# Side-chain preferences of a helical minibinder against an ELKS family protein

Target, ELKS/Rab6-interacting/CAST family member 1-like (Euteleostomi): MSVIALTAAVDQADAALTFQHILRCEIGPSSSSAHQALTNYQIIQPLLELDQNRSKLKLYIGHLTALCHDRDPLILRGLTPPASYNLDDDQAAWENELQKMTQEQLQDELEKGERDNAELQEFANAILQQIADHCPDILEQVVNALEESS

Starting binder, 67 residues: SSEEREELIEEFLQLIMAVEEAQEALRRSGSGRSRRRLRRRIRALRRQLRRAIRRLMRVVRERRRRQ

Modelled complex:
Amino acid sequence: MSVIALTAAVDQADAALTFQHILRCEIGPSSSSAHQALTNYQIIQPLLELDQNRSKLKLYIGHLTALCHDRDPLILRGLTPPASYNLDDDQAAWENELQKMTQEQLQDELEKGERDNAELQEFANAILQQIADHCPDILEQVVNALEESS
Amino acid sequence: SSEEREELIEEFLQLIMAVEEAQEALRRSGSGRSRRRLRRRIRALRRQLRRAIRRLMRVVRERRRRQ
């Protein structure tokens, strides 16, 4: 690891600056701890983004489901919500646990988050496909509501 | 085609989520410059959303006529 690479990041956020100083000092015995800290940060940021997107998908699925139920509950026949839709959302506890996880545990969480988001995406798409097949004017209703909410 | 409809639905979903995200950001924004940028972005996203819904509804209407 080149000590020179640390200099370019001095003008960045405190986290980046702190990490770059650790890399600059990497010649010493603390280099494996600095490497672990960078690796955990590089996994935790995408995890937080995935969880934010999961929450947005769940809210949107709820809105679509409510619109369908109000118009015709049979629109959703044959669709089963994925397990990730029904999970309890204790965000603060989960975020605290991330700080305690090993790199392997964080990687496992990342893969789970990617699967959960893909499942919710597929479910939202399936709901929209049922709407398009059976009651497509709901699609117009969604757009009109968004234009009115500003 | 079924593939075209699936692609249009996916685009529609992404645009709706983007509009909602930008609207939420606007509700939390305190800066006049930031608010102006967000309003401009929301208007652009709404134009894209209207184009997306028009394309989607054309495909949906064509399929229903064939049935």

The site was largely helical. Helix 1 of the binder lay against target residues including Lys56, Tyr60 and Leu128, while helix 2 followed the target from Asp133 through Leu139 and Val143 to the loop at Ser150. All structures and binding effects described here were computed, not measured, and may be mistaken. Each round made substitutions in the working design, the best binder so far, and was judged against it.

## Contacts along the two helices

In round 1, swapping E6D and E21D into the starting design left predicted binding about the same. Binder residue 6 only grazed target Gln129 in either form, and Asp21 kept the salt bridge that Glu21 had made with target Lys56. The shorter acids evidently sufficed, but neither was retained.

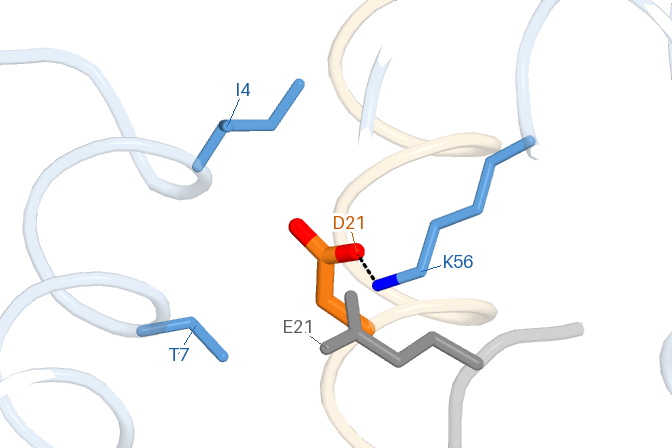
E21D near target Ile4, Thr7 and Lys56, with the old side chain in gray, the new one in orange and target residues in blue. Only one of the repeated predictions is pictured each time, with dashes for its possible hydrogen bonds; some don't hold up in repeat predictions, and the text doesn't count them.

Under the I9M and L56I variant of round 2, the modelled interaction was strongly disfavoured. Binder Ile9 had rested on target Leu128 and Gln129, and binder Leu56 on target Leu139. The variant could not be placed reliably, so no new contacts were available to explain why such conservative changes fared so poorly.

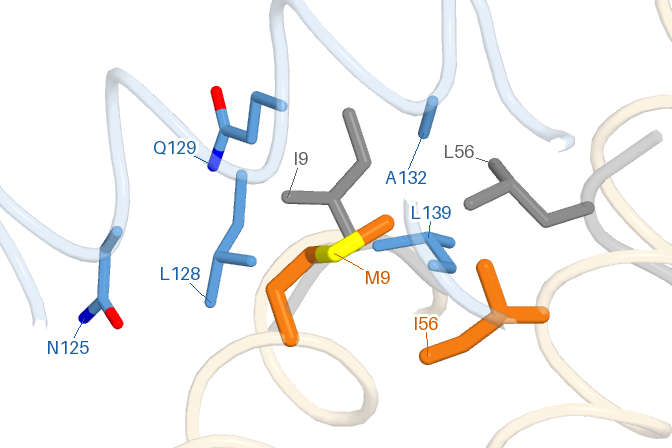
I9M and L56I beside target Leu128, Gln129 and Leu139.

Round 3 introduced L49A and R64S: a much weaker predicted binder. Ala49 lost the leucine's contact with target Val143, while Ser64 lost the arginine's contact with target Pro136 and its hydrogen bond to the Asp133 backbone. Both side chains were probably too short to reach, and other contacts shifted, with binder Phe12 leaving target Leu139.

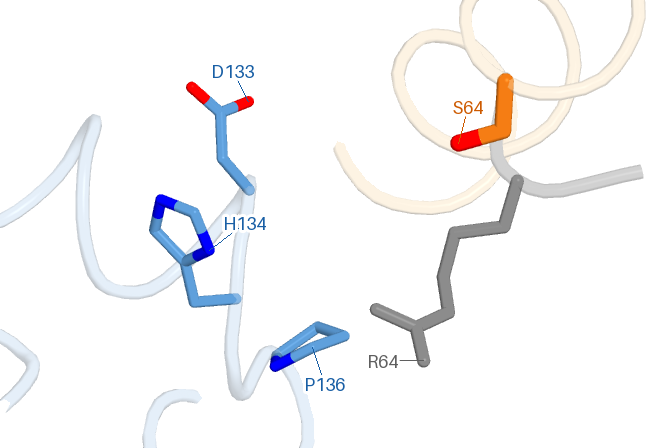
R64S near target Asp133, His134 and Pro136.

When the binder underwent M57T and R64E in round 4, its complex was predicted to form far less readily. Both original residues had lain against target Pro136. No dependable structure emerged, but threonine offers less reach than methionine, and glutamate may have been repelled by target Asp133.

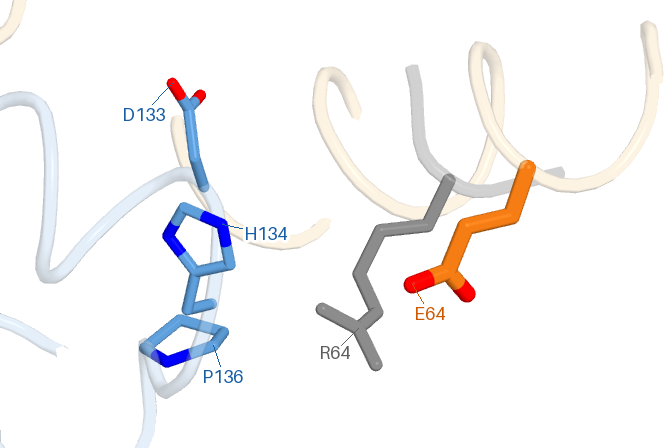
R64E near target Asp133, His134 and Pro136.

With E6S and I16Q in round 5, computed binding fell sharply, and the binder's position was again uncertain. Binder Glu6 had been peripheral, whereas Ile16 had nestled among target Tyr60, Val142 and Leu146. A long polar amide may have suited that pocket poorly, although its effect was not isolated. The starting sequence remained the working design.

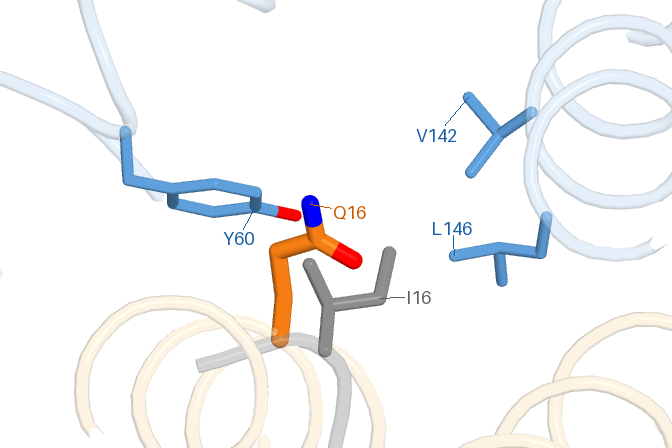
I16Q among target Tyr60, Val142 and Leu146.

## The Leu146–Ser150 end and the interface margins

In round 6, introducing R46K and I53L improved predicted binding. Binder Arg46 had hydrogen-bonded to the target's Leu146 backbone and to Ser150; Lys46 instead bonded to the backbone of Leu146, Glu147 and Ser149. The end of a helix exposes carbonyl oxygens, which suit an ammonium group. Binder Leu53 kept the isoleucine's contacts with target Leu139 and Val143 and also reached Glu140. Either substitution could have helped, and both entered the working design.

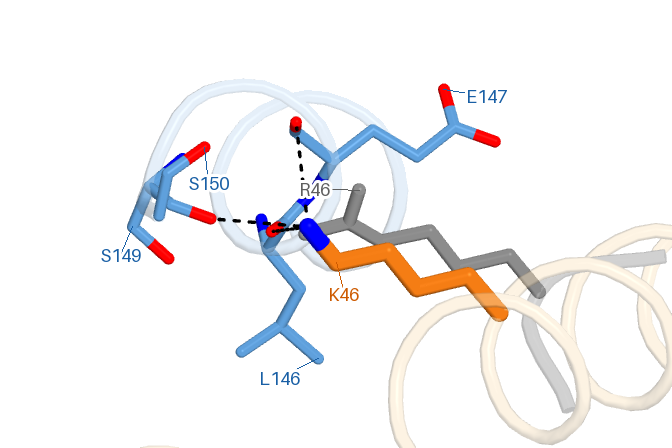
R46K beside target Leu146, Glu147, Ser149 and Ser150.

Under round 7's E6D, A18S, R41P and K46D, the interaction was predicted to be disfavoured. Binder Asp6 gained a hydrogen bond to target Gln129, but Asp46, unable to donate to carbonyls, lost the lysine's contacts. Binder positions 18 and 41 stayed clear of the target, although proline could have disturbed helix 2.

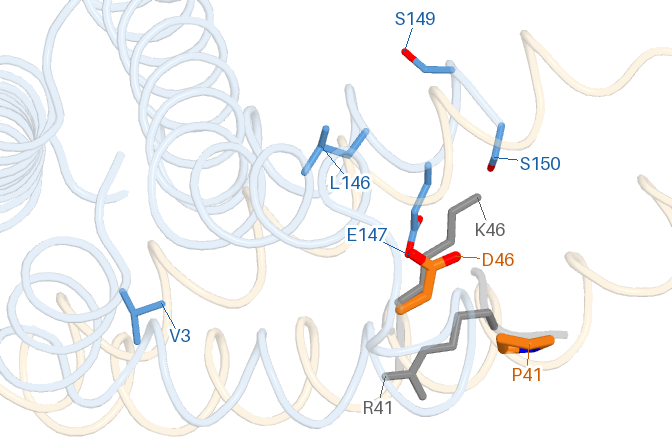
K46D and R41P, shown with target Leu146, Glu147, Ser149 and Ser150.

Round 8 combined E21K, R41E, L56E and R63K: a far poorer binder in the model. Binder Lys21 forfeited the salt bridge to target Lys56, and binder Glu56 moved from target Leu139 to Ala132, plausibly bringing charge into a nonpolar area. Binder Glu41 made no lasting contact. A new salt bridge from binder Lys63 to target Asp133 did not compensate.

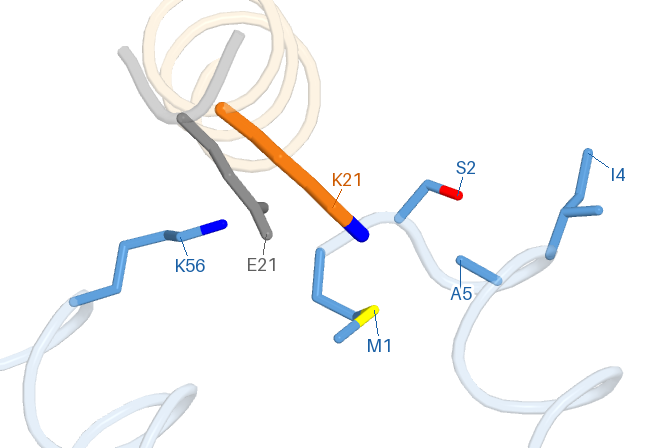
E21K near target Ser2, Ile4 and Lys56.

When the binder took E6H, Q14V, E21D and A22W in round 9, the complex was expected to form about as readily. Binder Asp21 again paired with target Lys56, His6 merely brushed the target, and Val14 traded a by then faint contact with target Gln121 for one with Ser2. The bulky binder Trp22 found no partner. These margins appeared tolerant, and the round 6 design stood.

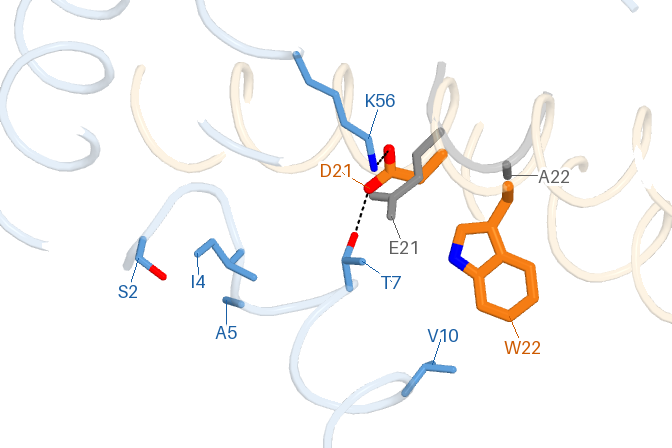
E21D and A22W near target Ile4, Thr7 and Lys56.

## The central surface around Leu128 and Leu139

With R5Q, I16L, R43A and L56I in round 10, predicted binding rose. Binder Gln5 replaced a salt bridge to target Asp133 with hydrogen bonds to both Gln129 and Asp133, as an amide that donates and accepts can do. Binder Leu16 retained only target Tyr60, Ile56 lay loosely by target Ala132 and Leu139, and position 43 remained out of contact. Elsewhere, binder Arg50 gained target Val143 and binder Val60 gained Ala132, while binder Glu21 lost its salt bridge.

These mixed changes did not pinpoint the cause, and all four substitutions were carried forward. The acceptance of L56I here cast suspicion on I9M in round 2, although the backgrounds differed.

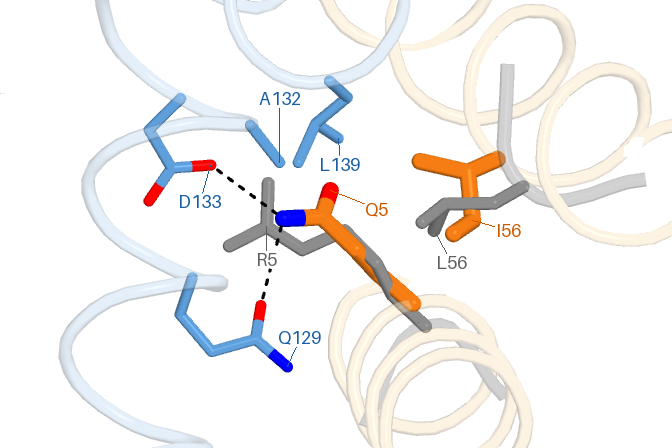
R5Q and L56I beside target Gln129, Ala132, Asp133 and Leu139.

In round 11, placing F12A and L53Q in the working design severely impaired modelled binding. Binder Phe12 had spanned target Leu128, Leu139 and Val143, and alanine reached none of them. Binder Gln53 still lay on Leu139 and Val143, but presented a polar group to them. Together the changes probably hollowed out the hydrophobic centre.

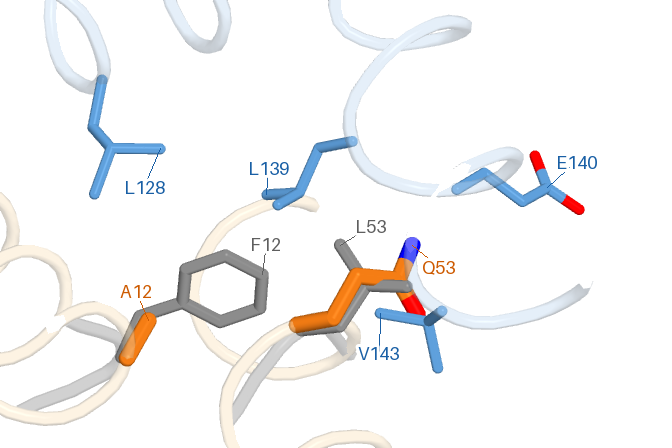
L53Q and F12A against target Leu128, Leu139, Glu140 and Val143.

Under M17N, L49F, L53I and M57G in round 12, the predicted interaction was heavily disfavoured, and no trustworthy arrangement was found. The original binder residues had covered, respectively, target Leu57, Val143, the Leu139–Val143 patch and Pro136. Ile53 had been tolerated in the starting design, so likelier causes were the loss of the methionines, crowding by phenylalanine or loosening of the helix by glycine.

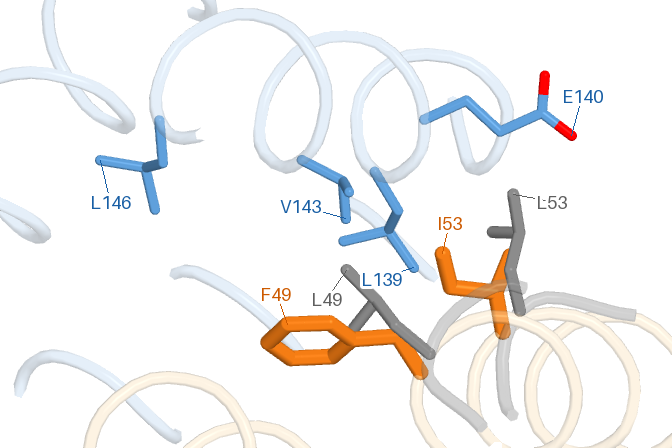
L53I and L49F near target Leu139, Glu140, Val143 and Leu146.

## The Lys56 and Glu147 flanks

Round 13 brought V19I, E20A, E21R and E24D: a better predicted binder. Binder Glu20 and Glu24 had lacked stable contacts, whereas Ala20 settled against target Lys56 and Tyr60, and Asp24 formed a salt bridge with Lys56. Binder Arg21, replacing a barely engaged glutamate, lay along Lys56 and hydrogen-bonded to target Asn53. Binder Ile19 lost the valine's faint touch on target Leu146.

The smaller residue at position 20 may have let helix 1 sit closer, since binder Gln14, Leu16 and Met17 also gained contacts, with target Gln121, Tyr60 and Asn53 respectively. The whole set joined the working design.

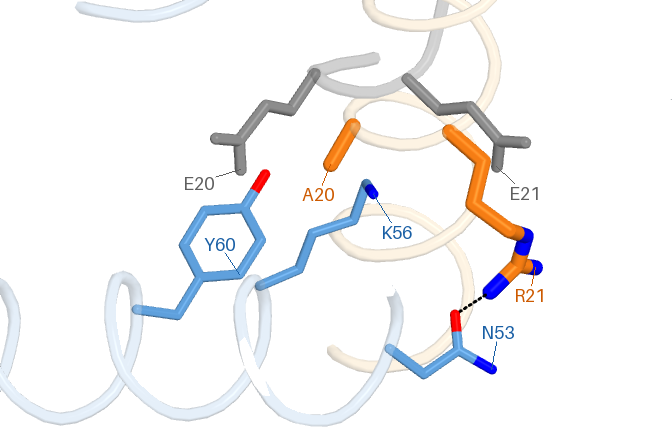
E21R and E20A beside target Asn53, Lys56 and Tyr60.

When the binder underwent K46E, R50L, L53Y and I56T in round 14, the complex was computed to form much less readily. Binder Glu46 exchanged the backbone hydrogen bonds for a bond to target Ser150. Binder Leu50 lost the arginine's salt bridges to target Glu140 and Glu147 and its hydrogen bond to Asn144. Binder Tyr53 kept the leucine's partners, and Thr56 remained marginal. Removing positive charge opposite an acidic surface was the most plausible cause.

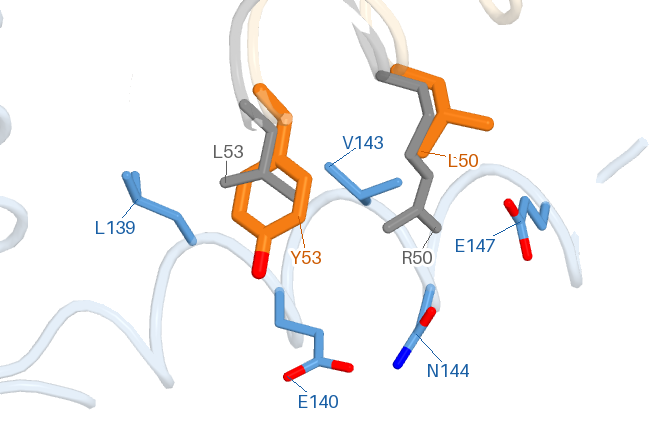
L53Y and R50L against target Leu139, Glu140, Val143, Asn144 and Glu147.

With I9V, L13I, A20I and R21F in round 15, expected binding went down. The three aliphatic replacements kept their target partners, while binder Phe21 lay on target Gln52, Asn53 and Lys56 without the arginine's hydrogen bond. Binder Gln14, Leu16 and Met17 lost the contacts gained in round 13, perhaps because the bulkier Ile20 displaced the helix.

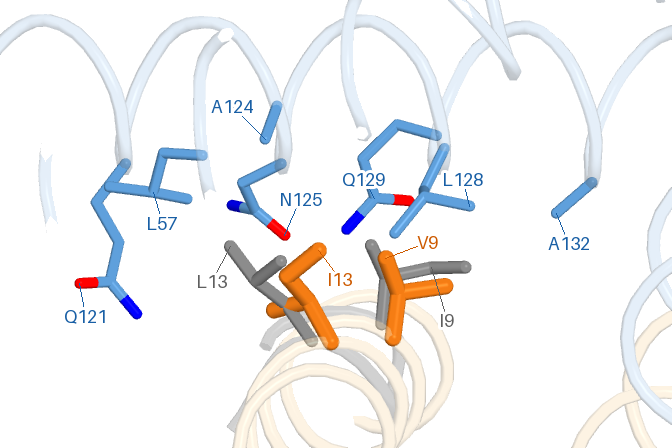
L13I and I9V near target Ala124, Leu128 and Gln129.

In round 16, swapping in L16V, R21E, D24E and K46R weakened predicted binding. Binder Val16 touched target Tyr60 and Leu146, and Arg46 preserved the lysine's backbone hydrogen bonds. However, binder Glu21 lost target Asn53 and scarcely met Lys56, while Glu24 lost the salt bridge. The pattern suggested that this flank depended on side-chain geometry as well as charge.

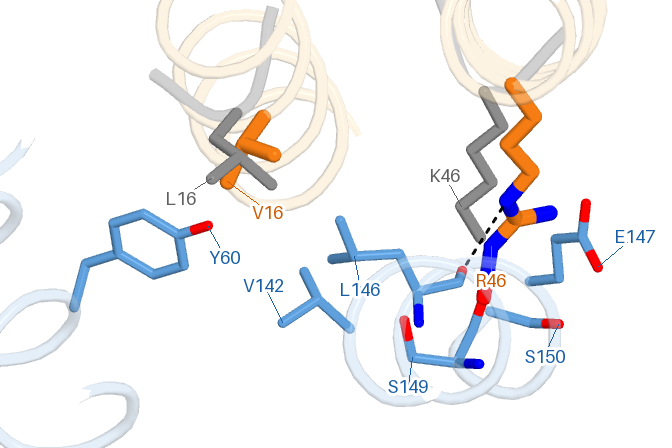
K46R and L16V with target Tyr60, Leu146, Glu147 and Ser149.

## Around Glu122 and Tyr60

Under E10R and R28K in round 17, the modelled interaction was essentially unaffected. Binder Arg10 formed a salt bridge with target Glu122, where Glu10 had only skimmed Asn125, and binder residue 28 remained at the fringe of target Gln52. Ion pairs exposed to water often contribute little, which may explain the result. Neither substitution was kept.

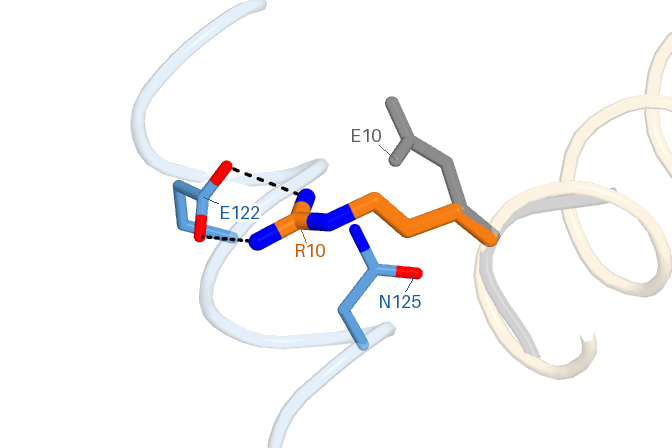
E10R near target Glu122 and Asn125.

Round 18 tested L16T and R54D: no appreciable change in predicted binding. Binder Thr16 lost the backbone hydrogen bond to target Tyr60 but touched both Tyr60 and Leu146, while binder position 54 stayed away from the target. Other contacts were redistributed, with binder Leu13 gaining Tyr60 as Met17 and Ala20 left it. Position 16 could therefore accommodate a small, partly polar residue, and the working design was unchanged.

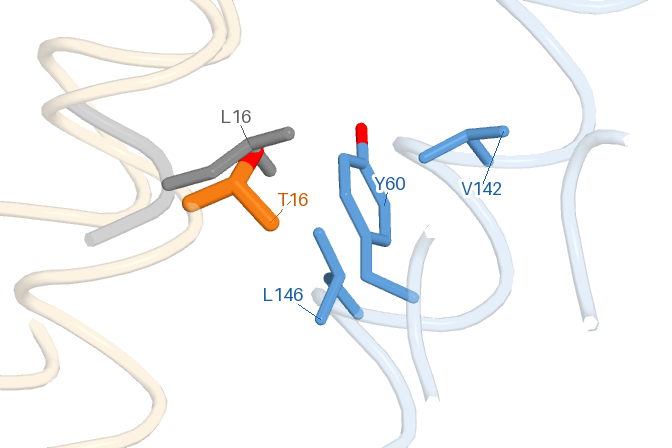
L16T among target Tyr60, Val142 and Leu146.

## The interface as a whole

The best design was that of round 13, which also carried the substitutions of rounds 6 and 10. It was predicted to bind far better than the starting design, with a confidently modelled interface.

Its sequence was: SSEEQEELIEEFLQLLMAIARAQDALRRSGSGRSRRRLRRRIAALKRQLRRALRRIMRVVRERRRRQ

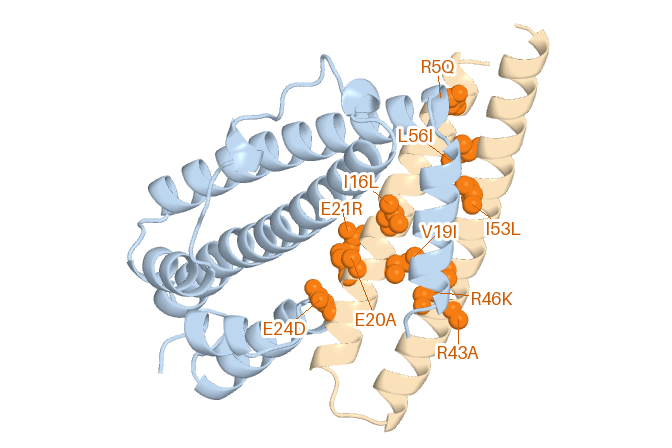
The whole final complex, with the target in pale blue, the binder in pale orange and side chains that differ from the start as orange spheres.

Because substitutions came in groups, the preferences of individual positions remained inferences. The predictions favoured a nonpolar centre, with binder Ile9, Phe12 and Leu13 over target Leu128, and Phe12, Leu49 and Leu53 over the Leu139–Val143 patch. Binder Met17 covered target Leu57 and Tyr60, while binder Met57, Val60 and Arg64 enclosed target Pro136.

Around this centre, they favoured positive side chains at binder positions 46 and 50, facing the target's backbone carbonyls and glutamates, and a hydrogen-bonding Gln5 by target Gln129 and Asp133. Opposite target Lys56, the preferred combination was a small Ala20, a long hydrogen-bond donor in Arg21 and a short acid in Asp24. Binder position 16 accepted leucine or threonine, and peripheral positions 10, 22, 28 and 54 tolerated the changes tried.

The changes to avoid, on these predictions, were those found in the weaker designs: truncation at binder positions 12, 49, 57 or 64, polar amides at 16, 17 or 53, acids at 46, 56 or 64, and loss of the positive charge at 50.